Interviewer: The target is a DRBM domain-containing protein from Tulasnella sp. JGI-2019a.

Its sequence, possibly one domain of the protein: MPQADGFIQLIIPLTLLVTQPRWFTQVHNFAKRRWIDIHVVNVPEGPRHAEVWTSTIIIRDVRTDALVQCAGSMHSATGATKRSAQDAASYLALVALGVTQ

The starting antibody Fv: VH: EVQLVESGGGLVQPGGSLRLSCAASGFTISRYGMHWVRQAPGKGLEWVAATWGGPGYITYADSVKGRFTISADTSKNTAYLQMNSLRAEDTAVYYCARDTVRVAHALEYWGQGTLVTVSS VL: DIQMTQSPSSLSASVGDRVTITCRASQSINNNLAWYQQKPGKAPKLLIYSASSLQSGVPSRFSGSRSGTDFTLTISSLQPEDFATYYCQQGYKYSTFGQGTKVEIK

Predicted structure:
């Protein structure tokens, strides 16, 4: 993504997109296990036919030493849909938690 | 047009309480991070607290934890800062500001501020 | 907490000068760094977000850059309206401002 006016920065290789489980499912599972506590904010902007979604995953707490201690950190990404933005933000959160690269 | 208007500042004795309001227009506060930032006379900016809509994420600076409570009323599109057990060092202009909700979480829009003076 | 160390605390400059202000984070904050301008009696104004992105309506003489945890605001040719106090702010974890840099007329 070019950097003019907040272009999308996250580039996920095609093989990750087609072969990996949804990143948000993994974040959600960690929250269900009470390994982390999160808050999710999703904001659409722009005209309805060309909405850009921004999703922010806020890690409120990390309750296990099996994960990197990054409580308080915020991870934001954009996408053409709420689902794609949320999934991209989840990837960034998982990187911060030390789960993936 | 995005606007933020603070109110509720004034003179208060140490140990007293005040509630600040930030009335927002031109956007829905439940979709954005809302922040309070203060500036003591002649001093720099100090971030105080933030909330992210609904029952969401709330954070405080260490200097105010346990004394201040940030909240929002989405039906009135208004954020609040309840300040209890006030001290002289809480004397400042209090600004509310809206987060960009982008990667940097910068503060894009600011109110004009409301003065809180804590003095005997 | 993430501490932001801003330098210098003040500087004197003439119209037309190139001005450089730096801010160092106590840990990695990625590109989650913003720069603000504040004039007396006014609320701060966002200049730069994401370390190097120019906010809409801000003149192109303002620029931001990053090297690791060191961040720089540059004013390429100082104008009379640029005499103000400048702050950096990290938005990665909670929020923290630098102590400010007052830019005064020489």

Designer: Every structure here, and every gain, loss or neutral effect, is a computational estimate rather than a measurement.

Interviewer: With each chain numbered sequentially, we begin with heavy-chain G53A and light-chain K93R. G53 grazes target H39, while K93 hydrogen-bonds to the backbone of target A71 and rests on G72. What happens?

Designer: Predicted affinity is far lower, and no reliable binding pose emerges. Alanine may crowd CDR-H2, or arginine may fit poorly where lysine reaches the backbone, but the effects can't be separated. The starting design remains the parent sequence.

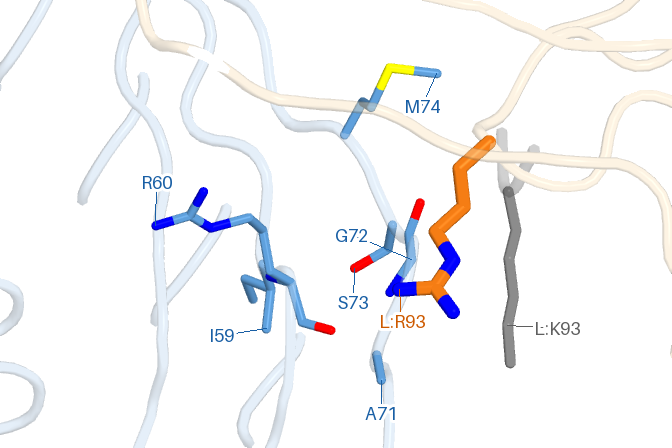
Light-chain K93R overlaid on the parent pose near target A71 and G72, with the old side chain gray, the new one orange and target residues blue. In every panel, a dashed line is a polar contact in that particular model; some don't hold up in repeat predictions, and the text doesn't count them.

Interviewer: What about heavy-chain V101P, in CDR-H3? The valine lies against target V43.

Designer: The modelled interface improves, and this becomes the parent sequence. Proline sits against target T54 instead, while light-chain N31 gains contact with target D5 and light-chain K93 packs against A71. Proline restricts the backbone, so it may hold the loop in a shape that suits these target strands.

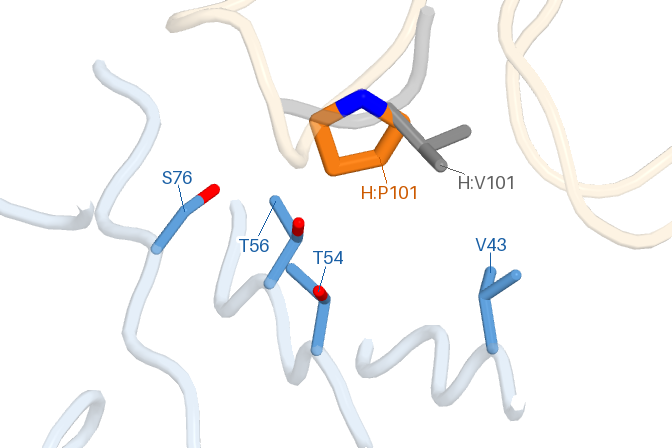
Heavy-chain V101P with target V43, T54 and T56.

Interviewer: Next is heavy-chain G56W, where the glycine's backbone hydrogen-bonds to target R60.

Designer: Predicted affinity is about the same. Tryptophan leans on target H39, but the R60 bond goes, as does the contact between light-chain N31 and target D5. The gain and losses may cancel. We keep the glycine.

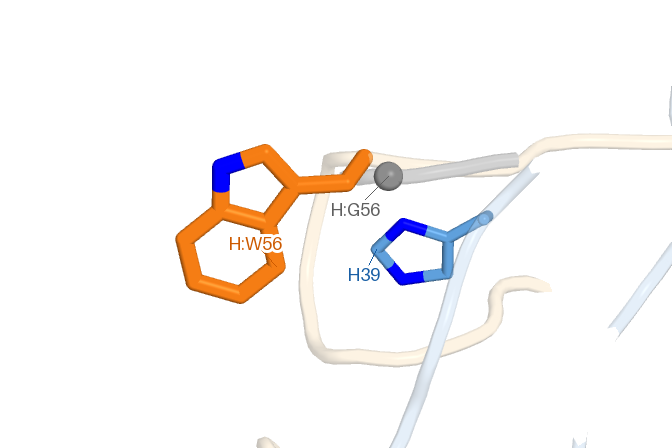
Heavy-chain G56W beside target H39.

Interviewer: Its neighbour, heavy-chain Y57, packs against target I58 and R60. How does Y57I fare?

Designer: The modelled interface deteriorates, so tyrosine stays. Isoleucine touches target H39 and I58 but not R60, and the pose shifts. Heavy-chain W52 loses target I58, heavy-chain G56 loses its R60 bond, and light-chain N31 leaves target D5. A broad ring probably spans I58 and R60 in a way a shorter, branched side chain cannot.

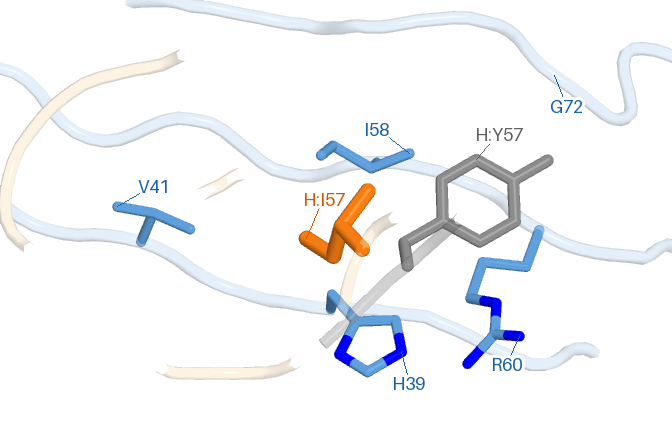
Heavy-chain Y57I with target H39, I58 and R60.

Interviewer: Suppose heavy-chain Y57F is paired with light-chain Y92G. Besides Y57's contacts with target I58 and R60, that involves Y92, which lies on target S73 and H75 and bonds backbone to backbone with M74.

Designer: Predicted affinity is much lower, with no dependable pose, and neither mutation is kept. Phenylalanine removes only a hydroxyl, whereas glycine removes a whole ring and loosens the backbone. That makes Y92G my suspect, though this trial can't establish it.

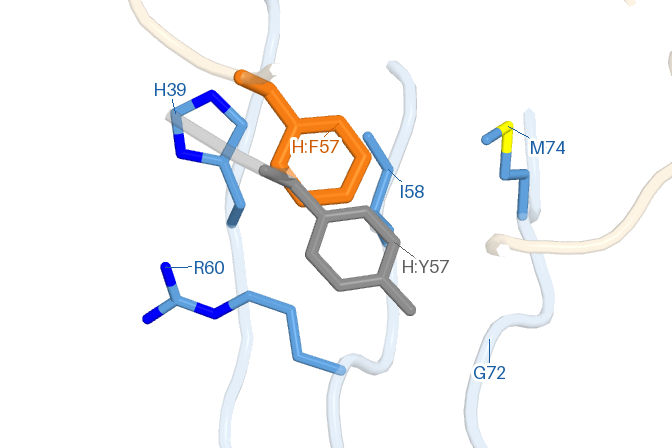
Heavy-chain Y57F with target H39, I58 and R60.

Interviewer: And light-chain Y49Q/Y92T? Y49 is a framework residue with no consistent target contact, and Y92 has those contacts along target S73 to H75.

Designer: The modelled interface deteriorates sharply, leaving no trustworthy pose. Threonine probably can't cover the surface that tyrosine does, but changing Y49 could also disturb support for the loops. The parent sequence stands.

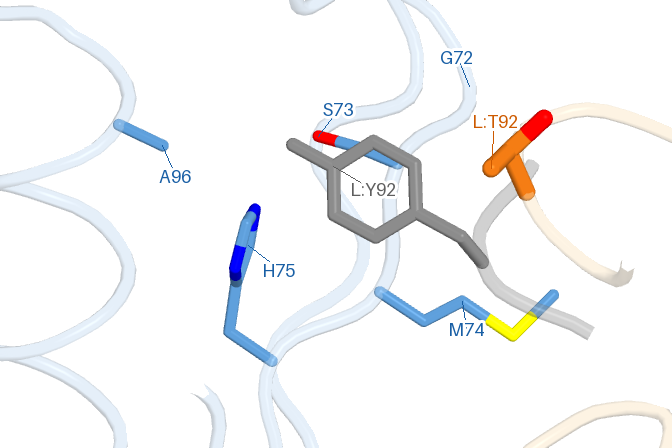
Light-chain Y92T overlaid on the parent pose near target S73, M74 and H75.

Interviewer: What does light-chain S53G do? This CDR-L2 serine makes no lasting contact with the target.

Designer: It leaves predicted affinity essentially unchanged. Glycine makes no lasting contact either, so the side chain seems to matter little. The mutation isn't carried forward.

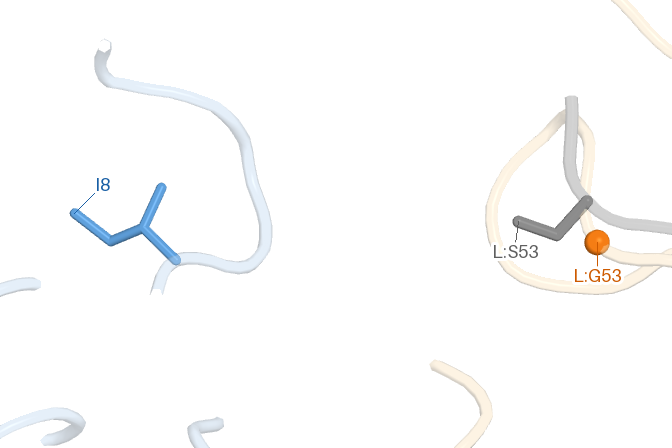
Light-chain S53G with target I8.

Interviewer: Now take heavy-chain P101E with light-chain N30Q. The proline rests on target T54, and the asparagine on target D5.

Designer: Far lower predicted affinity results, without a credible pose, so both are dropped. Glutamate gives up proline's rigidity and brings negative charge to a face that already carries target E45. The longer glutamine might also fit badly beside D5. Either could be responsible.

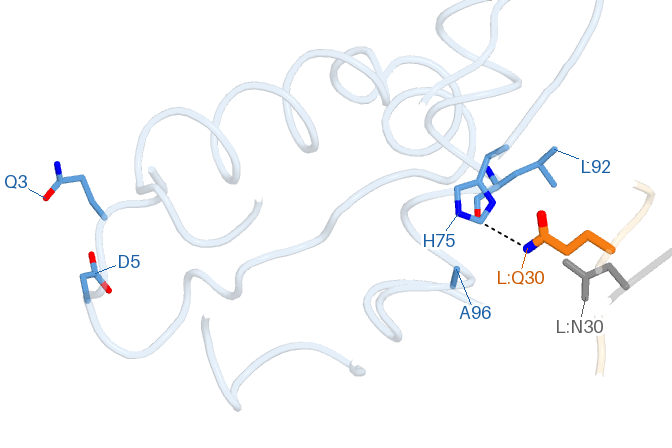
Light-chain N30Q with target Q3, D5 and H75.

Interviewer: In CDR-H1, heavy-chain R31 touches target P44. What comes of R31N?

Designer: Predicted affinity is higher, and R31N joins V101P in the parent sequence. Asparagine settles against target V43. A compact, neutral side chain may fit beside that valine more easily than a long, flexible, charged one.

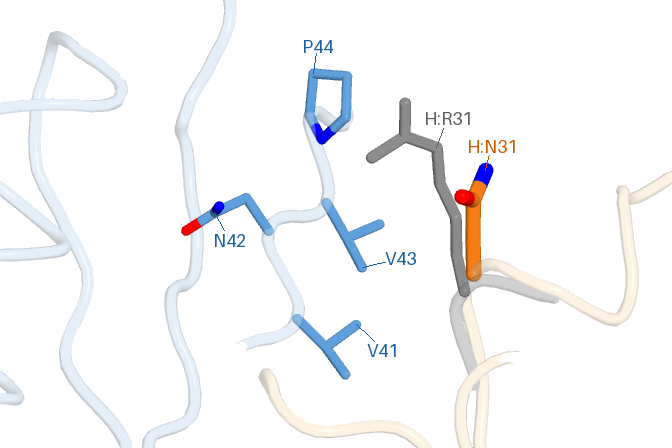
Heavy-chain R31N with target V43 and P44.

Interviewer: How about heavy-chain T100N? The threonine only brushes target E45.

Designer: Here the modelled interface deteriorates, and we keep threonine. Asparagine has no stable target contact, although heavy-chain Y57 picks up target H39 and heavy-chain R102 picks up T54. Those contacts don't explain the decline. Perhaps threonine helps shape CDR-H3.

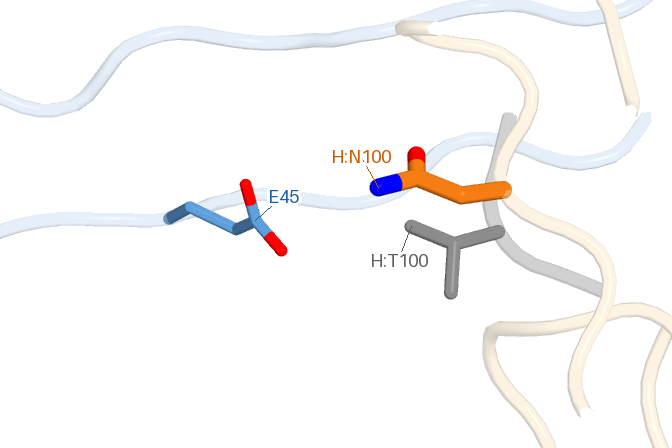
Heavy-chain T100N near target E45.

Interviewer: Then there's heavy-chain E108D, at a CDR-H3 position with no persistent target contact.

Designer: Predicted affinity ends up much lower. Aspartate doesn't engage the target either, yet three heavy-chain contacts disappear: Y32 with target V43, W52 with M74, and H105 with T56. The charge is the same, so glutamate's extra length probably helps position the loops. E108 stays.

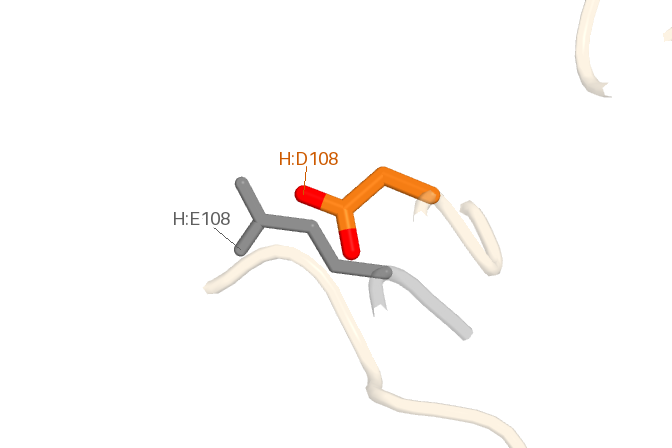
Heavy-chain E108D, with no target residue close enough to draw.

Interviewer: What about heavy-chain D99P, where the aspartate makes only glancing contact with target M74?

Designer: The modelled interface deteriorates severely, and no convincing pose is found, so it's discarded. Proline removes a charge and a backbone hydrogen-bond donor while constraining the base of CDR-H3, any of which could distort the loop. Its benefit at 101 appears specific to that position.

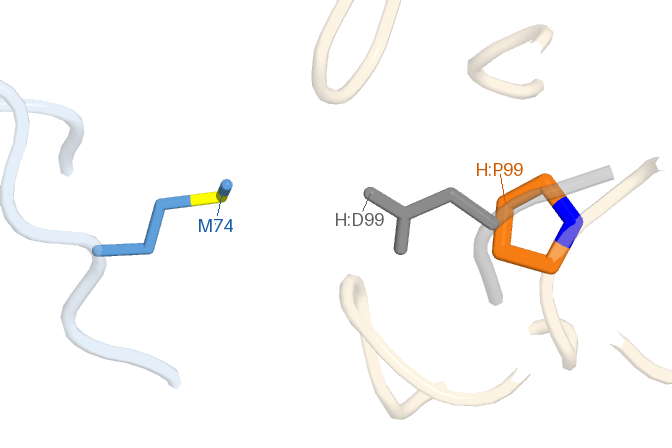
Heavy-chain D99P overlaid on the parent pose near target M74.

Interviewer: Consider light-chain Y92H alone. The tyrosine covers target S73 and H75 and shares a backbone hydrogen bond with M74.

Designer: That gives lower predicted affinity. Histidine preserves the backbone bond and the S73 contact but loses H75. This suggests that the larger ring's reach matters, beyond the backbone pairing. Tyrosine remains.

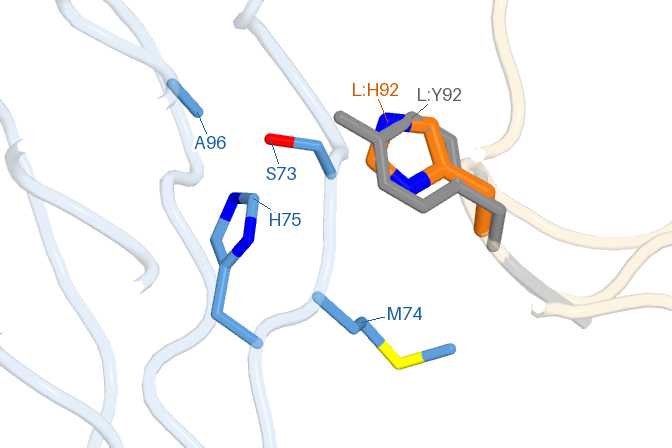
Light-chain Y92H with target S73, M74 and H75.

Interviewer: And heavy-chain T100S, replacing the threonine that skims target E45?

Designer: Predicted affinity is far lower, so the parent sequence holds. Serine has no regular target contact, while heavy-chain Y32 gains packing against target E45 and heavy-chain Y57 against H39. Again the contacts don't account for the result. Both serine and asparagine lack threonine's methyl group and branching next to the backbone, which may brace the loop.

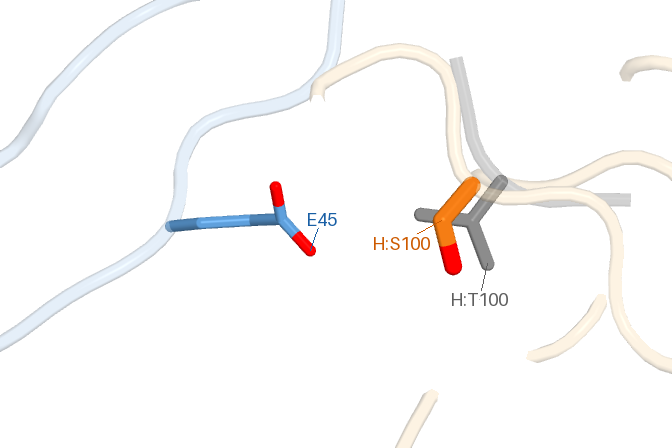
Heavy-chain T100S near target E45.

Interviewer: What happens with heavy-chain A104L and light-chain Y94G together? A104 has no sustained target contact, and Y94 lightly touches target A71, G72 and M74.

Designer: The modelled interface improves, and both enter the parent sequence. Leucine just reaches target S76, and glycine just reaches G72. Such faint contacts explain little. Leucine might fill space, or removing the ring might let CDR-L3 settle, but neither can be credited alone.

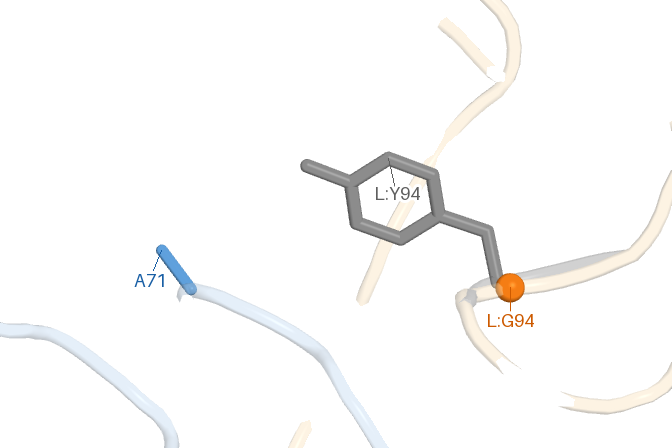
Light-chain Y94G near target A71.

Interviewer: Now heavy-chain H105N with light-chain Y92F. H105 packs against target T56 and M74 and hydrogen-bonds to S76. Y92 still lies on target S73 and H75, with its backbone bond to M74.

Designer: Predicted affinity is much lower, and the pair is dropped. Asparagine retains M74 and S76 but loses T56, and heavy-chain N31 comes away from target V43. Phenylalanine keeps the tyrosine's contacts. That points toward the missing histidine ring, though the lost hydroxyl could contribute too.

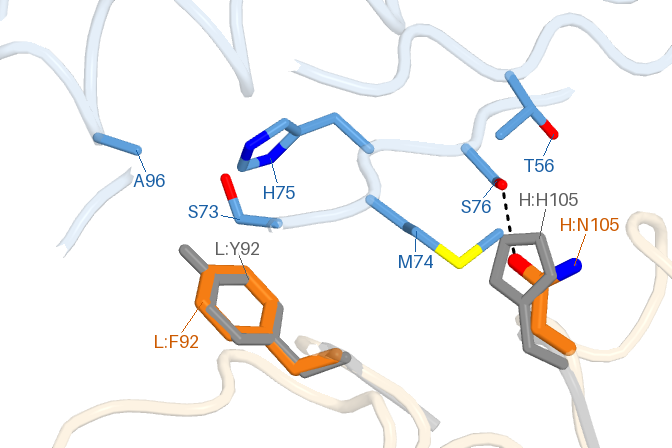
Light-chain Y92F and heavy-chain H105N with target T56, S73, M74, H75 and S76.

Interviewer: Which design comes out best overall?

Designer: The one with heavy-chain R31N/V101P/A104L and light-chain Y94G. Its predicted affinity is far higher than the starting design's, and its interface is modelled with confidence.

Its sequence: VH: EVQLVESGGGLVQPGGSLRLSCAASGFTISNYGMHWVRQAPGKGLEWVAATWGGPGYITYADSVKGRFTISADTSKNTAYLQMNSLRAEDTAVYYCARDTPRVLHALEYWGQGTLVTVSS VL: DIQMTQSPSSLSASVGDRVTITCRASQSINNNLAWYQQKPGKAPKLLIYSASSLQSGVPSRFSGSRSGTDFTLTISSLQPEDFATYYCQQGYKGSTFGQGTKVEIK

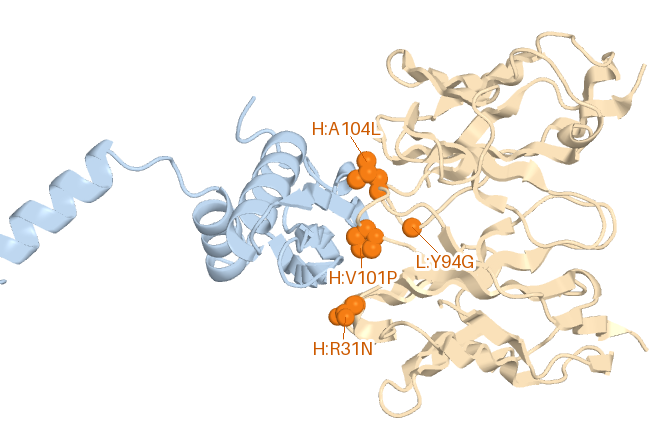
The whole final complex, with the target pale blue, the binder pale orange and side chains that differ from the start as orange spheres.

Interviewer: So what does this target want from a binder?

Designer: The predictions favor aromatic rings spread across its strands. Heavy-chain W52 covers target I58 and M74, Y57 spans I58, R60 and G72, and H105 rests on T56 and M74 while bonding to S76. Light-chain Y92 covers target S73 and H75, with its backbone paired to M74.

Polar contacts complement that packing. Heavy-chain R102 forms a salt bridge with target E45, Y32 hydrogen-bonds to E45 and packs on V43, and the G56 backbone bonds to R60. Light-chain K93 bonds to the backbone of target Q69 and A71. The predictions also favor a compact asparagine at heavy-chain 31, beside target V43, and proline at 101, against target T54. Heavy-chain L104 and light-chain G94 are supported only as a pair.

They argue against shrinking the rings at heavy-chain 57 or light-chain 92 and, less certainly, heavy-chain 105. They also favor leaving heavy-chain D99, T100 and E108 alone. These hardly meet the target, yet every replacement tried lowers predicted affinity, probably because they organize the loop that does.